# Fitting a minibinder to a response regulator receiver domain

How does a small protein cover a greasy patch surrounded by charges? That is the problem posed by this site on a response regulator receiver domain-containing protein from Pseudomonadota. A helix exposes hydrophobic side chains among lysine, arginine and acidic residues, which need polar partners if they are to give up their water.

The target sequence: MTVDDEKVDQMLYRRILERSGLVDKVLAFRRAADALAYLKQPDCEGVDVILLDVNMPQMNGFEFLETAVAELGDNFVNGVVIMLTTSLNPEDKARALRFNVVRDCLDKPLRSENLSAIAEMLAGSSAGDERG

The starting binder, 66 residues long and our first parent sequence: NGVLQLYAELVASLIRDDPTFAGEMSRAIRRWLRKARRTGNPVHLRKARQFRRMLIAGLRLYRAAQ

Predicted complex (target, then binder):
Amino acid sequence: MTVDDEKVDQMLYRRILERSGLVDKVLAFRRAADALAYLKQPDCEGVDVILLDVNMPQMNGFEFLETAVAELGDNFVNGVVIMLTTSLNPEDKARALRFNVVRDCLDKPLRSENLSAIAEMLAGSSAGDERG
Amino acid sequence: NGVLQLYAELVASLIRDDPTFAGEMSRAIRRWLRKARRTGNPVHLRKARQFRRMLIAGLRLYRAAQ
């Protein structure tokens, strides 16, 4: 799942994930509220990784996390959330990492080493998370 | 350079699927440049410059494949 209000960033991250072979399906939401509504569906197939932009209008990335944890607990994602920002500062990174579901907070654009780290998380998560 | 090549290939692929993507990316770059001026935050200028390099390189790959 990718949650980001910037269309160009969404299209780049979708293409990078599709080409990586790391995921079978990419769900893209330009509004955090729409992503949250998807996660609340009772027949939601589950989401292994969420790439979550910090800076979005109406509901920002932190508000999304607070609402998702409050309404669904930490199980709204099968694996992890990775927060993305164009303006990474130590305060936002520290705030992000206080959420149990957040694995990391990274600068945009994603780099090759970031993809390798996501691949390792998905390989472990997919193998371990099948009703294990 | 590895990052530029990766994103140049991604950009070229996106332009191949939808030729209007180059215009969309160019407009986004201009928007980020305005944000950099407005906020004084150098991160926005850095993003705009990085994406411009990716767009130029991606257009070159796209044209070479035609």

All structures and binding outcomes here are computed predictions, not measurements.

## S13D/L14M

On binder helix 1, S13 hydrogen-bonds to target R15, and L14 rests against target M11, L12 and R15. Is S13D/L14M good or bad for binding?

Bad, the prediction says. D13 forms a salt bridge with target R15, while M14 loses target L12. Leucine's branched shape may fit better, but either substitution could be responsible.

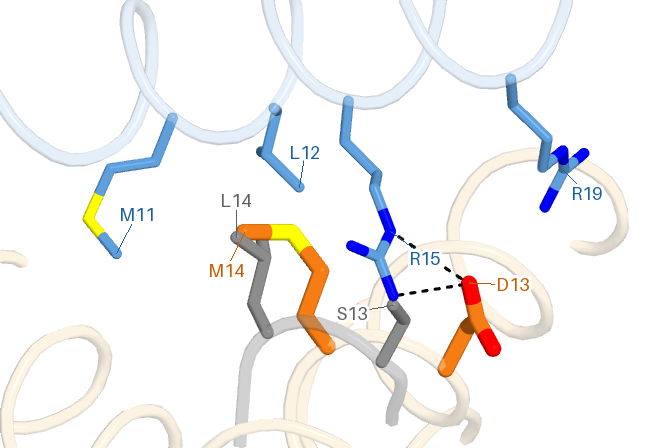
S13D and L14M beside target M11, L12, R15 and R19, with old side chains gray, new ones orange and target residues blue. In every panel, a dashed line is a polar contact in that particular model; the text goes by what most predictions agree on, which may be fewer bonds.

## L10D/D17N

Along the same helix, L10 lies against target R15 and I16, and D17 pairs with target R15. Does L10D/D17N bind more tightly or more loosely than the parent sequence?

Far more loosely, by prediction, and the binder cannot be placed reliably. Putting a charge against isoleucine and removing a salt bridge could both be costly.

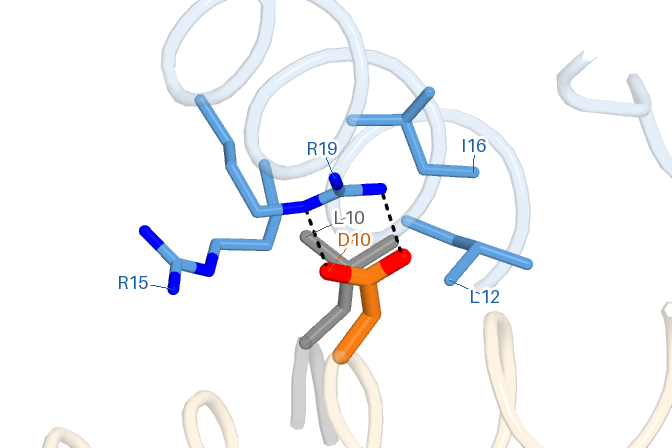
L10D beside target L12, R15, I16 and R19.

## Y7F/E9P

Y7, also on helix 1, nestles among target L12, I16, P109 and L110, hydrogen-bonding to the L110 backbone. Binder E9 only grazes target R19. Is binding preserved in Y7F/E9P?

No, predicted binding falls sharply, with no dependable pose. Phenylalanine lacks the hydrogen-bonding hydroxyl, and proline may disrupt the helix.

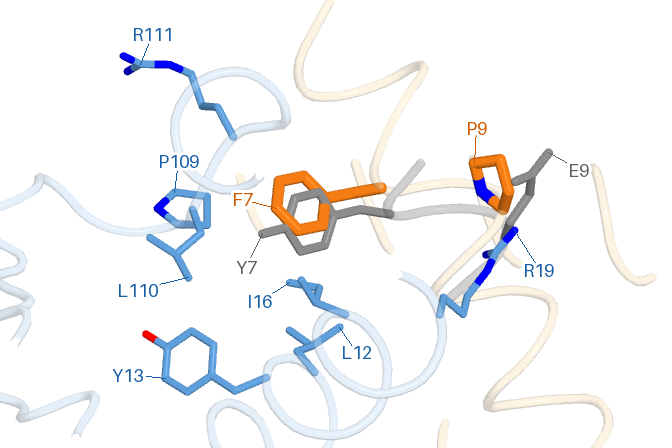
Y7F and E9P with target residues including L12, I16, R19, P109 and L110.

## S13G/E24W

Binder S13 hydrogen-bonds to target R15, while E24 on helix 2 forms a salt bridge with target K7. What does S13G/E24W do to binding?

It severely impairs predicted binding. G13 hardly reaches target R15, and W24 touches target K7 without pairing with its charge. The lost polar interactions probably matter, and glycine may also loosen the helix.

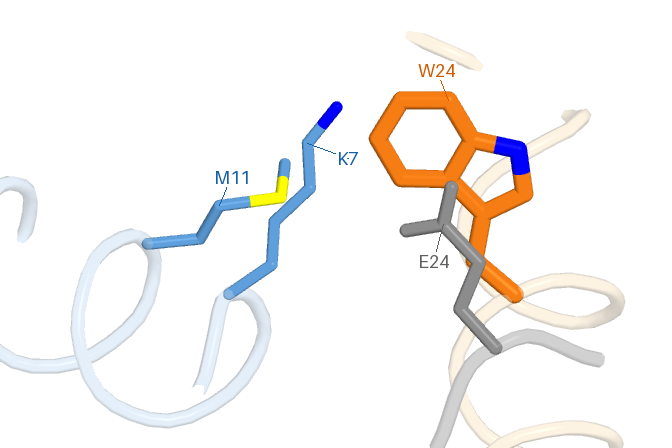
E24W beside target K7 and M11.

## L14M/E24A

Binder L14 covers target M11, L12 and R15, and E24 pairs with target K7. Does L14M/E24A help or hurt?

It hurts predicted binding. M14 loses target L12, and A24 gives up the salt bridge, merely brushing target V8. New contacts from binder F21 to target L12 and binder Q50 to target P109 apparently cannot compensate.

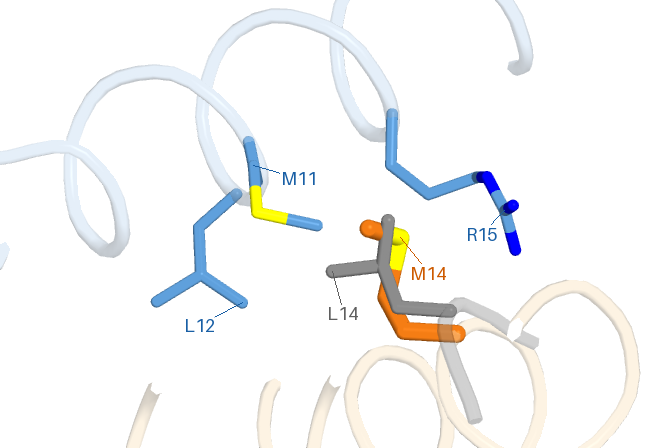
L14M against target M11, L12 and R15.

## L14R/R31N

Binder L14 sits on the hydrophobic patch, while R31 on helix 2 makes a salt bridge with target E6. Is L14R/R31N a tighter or a looser binder?

Much looser in the prediction, which finds no convincing arrangement. R14 would bring positive charge close to target R15, and neutral N31 cannot keep the salt bridge, so both are plausible causes.

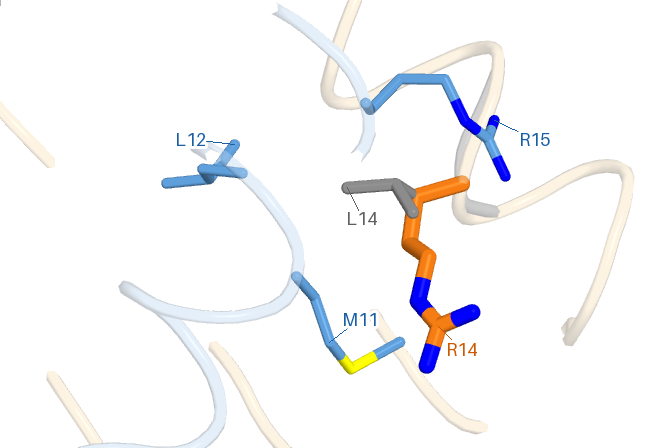
L14R, overlaid on the parent sequence's pose, beside target M11, L12 and R15.

## M25L/R31M

On helix 2, M25 contacts target V8, and R31 pairs with target E6. Does binding hold up in M25L/R31M?

No, it is predicted to drop steeply. L25 still meets target V8, but M31 scarcely touches target E6. The missing salt bridge is a likely contributor, despite added contacts from binder D18 to target M11 and binder F21 to target L12.

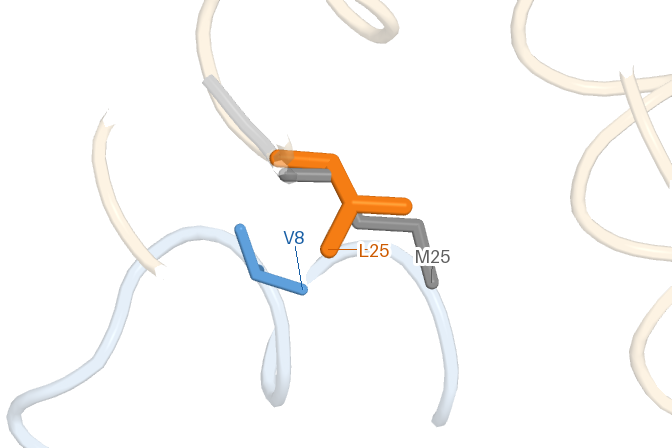
M25L beside target V8.

## Y7F/M25L

Binder Y7 spans the target's helix and its P109–L110 loop, and M25 leans on target V8. How does Y7F/M25L fare?

Predicted binding is greatly impaired, and no trustworthy pose emerges. Both substitutions look conservative, yet removing a hydroxyl or branching a flexible chain may be enough to spoil a close fit.

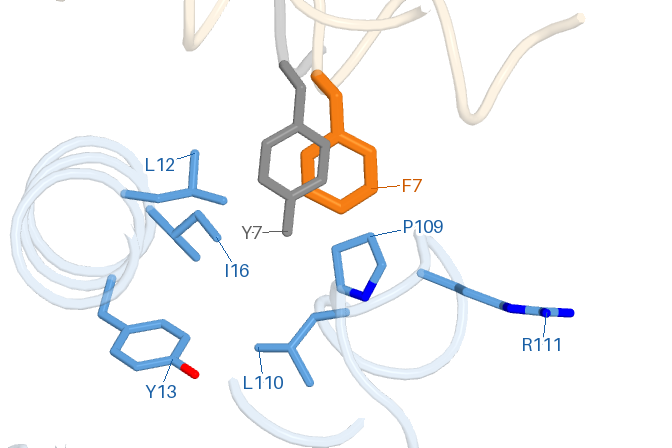
Y7F among target L12, Y13, I16, P109, L110 and R111.

## L14M/T20E

Binder L14 touches target M11, L12 and R15, whereas T20 on helix 2 has no consistent partner. Is L14M/T20E good or bad for binding?

Bad, as modelled. Here M14 keeps leucine's partners, E20 stays unengaged, and binder Q50 gains target P109, so the contacts do not explain the loss. Every variant carrying L14M does worse, which suggests a preference for leucine, although none tests it alone.

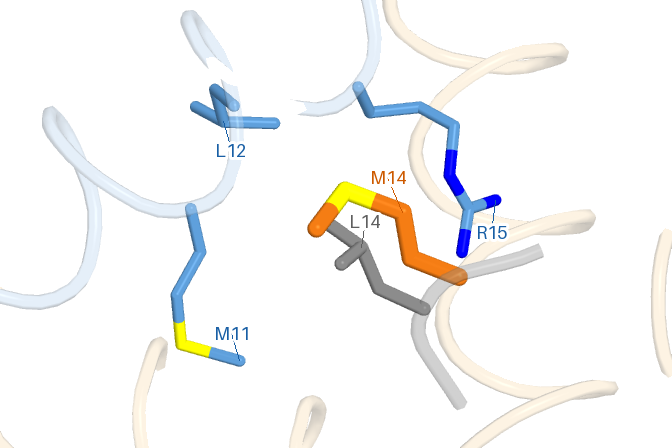
L14M with target M11, L12 and R15.

## Y7F/K47R

Binder Y7 hydrogen-bonds to the target's L110 backbone. On helix 3, K47 pairs with target D9 and touches target T86, close to the like charge of target K108. Does Y7F/K47R tighten or loosen binding?

It loosens predicted binding considerably. R47 keeps lysine's contacts and binder Q50 gains target P109, but F7 retains only its packing against target L110. That points toward the loss of tyrosine as the cause.

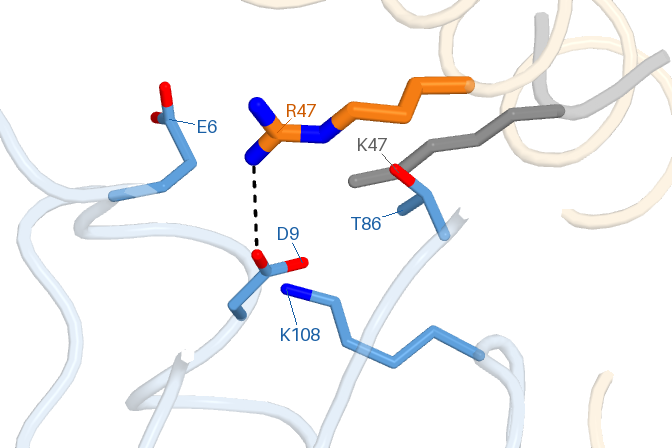
K47R near target E6, D9, T86 and K108.

## Y7W/W32K

Binder Y7 fits against target L12, I16, P109 and L110, while W32 on helix 2 skims target E6, V8 and D9. Is binding preserved in Y7W/W32K?

No, it is predicted to be far weaker. W7 keeps the backbone hydrogen bond but trades packing on target L110 for target Y13. K32 pairs with target E6, and binder F51 loses target V8. The larger ring may shift the fit, or W32 may have a structural role.

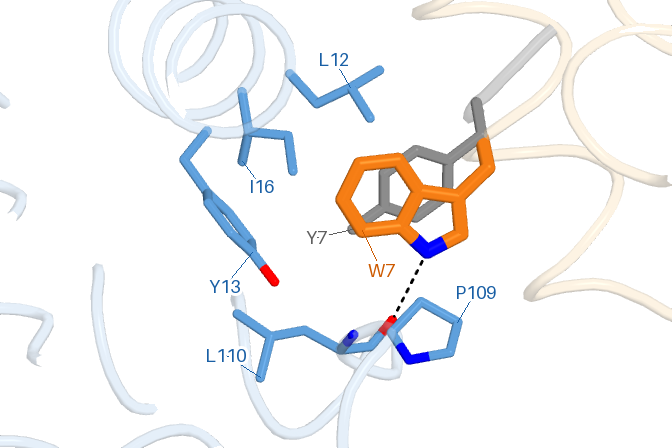
Y7W among target L12, Y13, I16, P109 and L110.

## L10M/K47R

Binder L10 rests on target R15 and I16, and K47 engages target D9 and T86. What happens to binding with L10M/K47R?

Predicted binding improves, and this variant becomes the parent sequence. Both positions keep their partners, with M10 also reaching target R19 and R47 now lying against target K108 despite their like charges. Binder F51 adds target E6. Broader packing may explain the gain, though neither substitution can claim it alone.

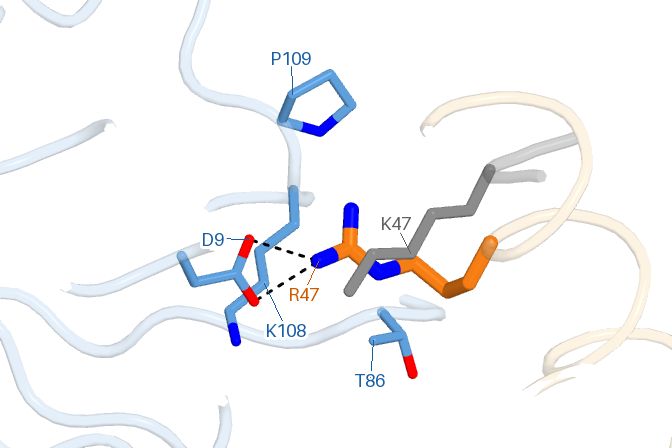
K47R beside target D9, T86, K108 and P109.

## L6I/R47W

In the new parent sequence, L6 on helix 1 lightly touches target S112 and L115. Binder R47 pairs with target D9 and lies against target T86 and K108. Is L6I/R47W good or bad for binding?

Very bad, by prediction, leaving the binder's placement uncertain. Bulky, neutral tryptophan cannot replace the salt bridge, a likelier culprit than the peripheral L6I.

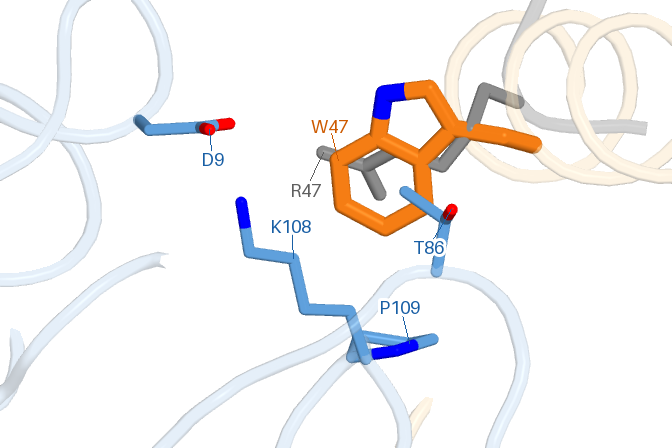
R47W beside target D9, T86, K108 and P109.

## M25D/R47H

Binder M25 covers target V8, and R47 balances the charge of target D9. Is M25D/R47H tighter or looser than the parent sequence?

Far looser, as computed, with no reliable bound structure. Aspartate is probably a poor neighbor for valine, and histidine is shorter than arginine and mostly uncharged.

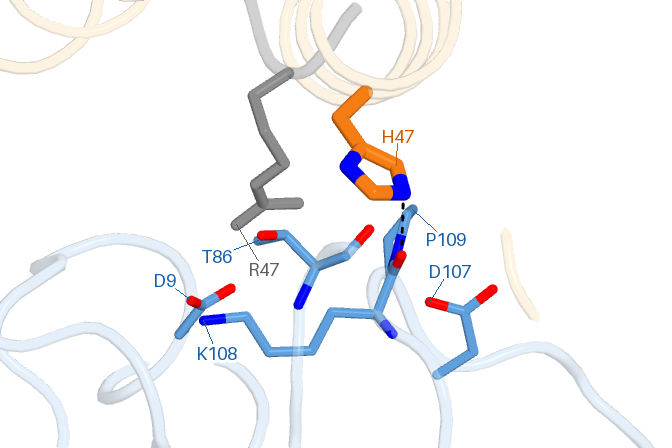
R47H with target D9, T86, D107, K108 and P109.

## M10L/E24D

Binder M10 lies across target R15, I16 and R19, and E24 pairs with target K7. Is binding preserved when M10L/E24D restores the leucine and shortens the acid?

Preserved and improved, the prediction says, so this becomes the parent sequence, still carrying R47. L10 keeps methionine's partners, D24 keeps the salt bridge, and binder A28 loses target V8. Aspartate might hold its charge in place with less flexibility, but the contacts offer no clear explanation.

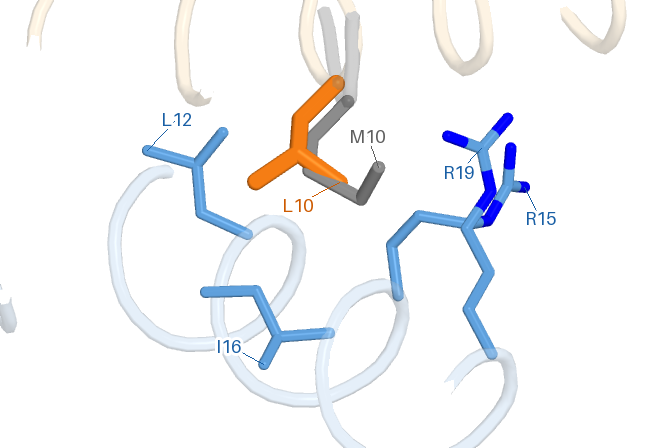
M10L against target L12, R15, I16 and R19.

## L10I/S13D

Binder L10 contacts target R15, I16 and R19, and S13 now hydrogen-bonds to both of those arginines. How does L10I/S13D affect binding?

Predicted binding is essentially unchanged, and the parent sequence stays. I10 adds target L12, while D13 forms a salt bridge with target R15 but loses target R19. Binder A28 and F51 gain target V8 and D9 respectively, and D24 loses its packing against target K7. These shifts may simply cancel.

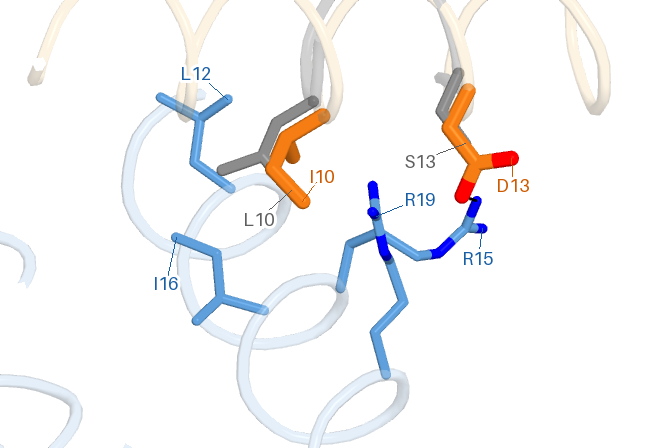
L10I and S13D beside target L12, R15, I16 and R19.

## E24D/K47R and what the target wants

The best design comes from the M10L/E24D variant. It differs from the start only by E24D/K47R, is predicted to bind far better, and has a confidently modelled interface.

Its sequence: NGVLQLYAELVASLIRDDPTFAGDMSRAIRRWLRKARRTGNPVHLRRARQFRRMLIAGLRLYRAAQ

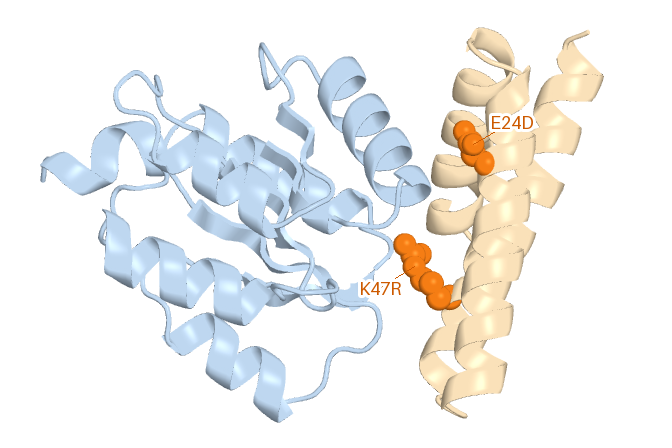
The final complex, with the target pale blue, the binder pale orange, and the E24D and K47R side chains as orange spheres.

The predictions favor a closely fitted hydrophobic center. Binder position 7 suits tyrosine, which packs between the target's helix and loop while hydrogen-bonding to the L110 backbone. Position 14 appears to prefer leucine, whereas position 10 accommodates leucine, methionine or isoleucine. Binder F21, M25 and F51 cover target V8.

Around that center, they favor complementary polar groups: S13 and D17 facing target R15, an acid at 24 for target K7, arginine at 31 for target E6, and a long positive side chain at 47 for target D9. Aspartate at 24 with arginine at 47 is the best combination seen.

Because substitutions come in pairs, these preferences remain inferences. Still, the predictions argue against phenylalanine or tryptophan at 7, charges at 10, 14 or 25, proline or glycine within helix 1, and substitutions that give up the surrounding salt bridges.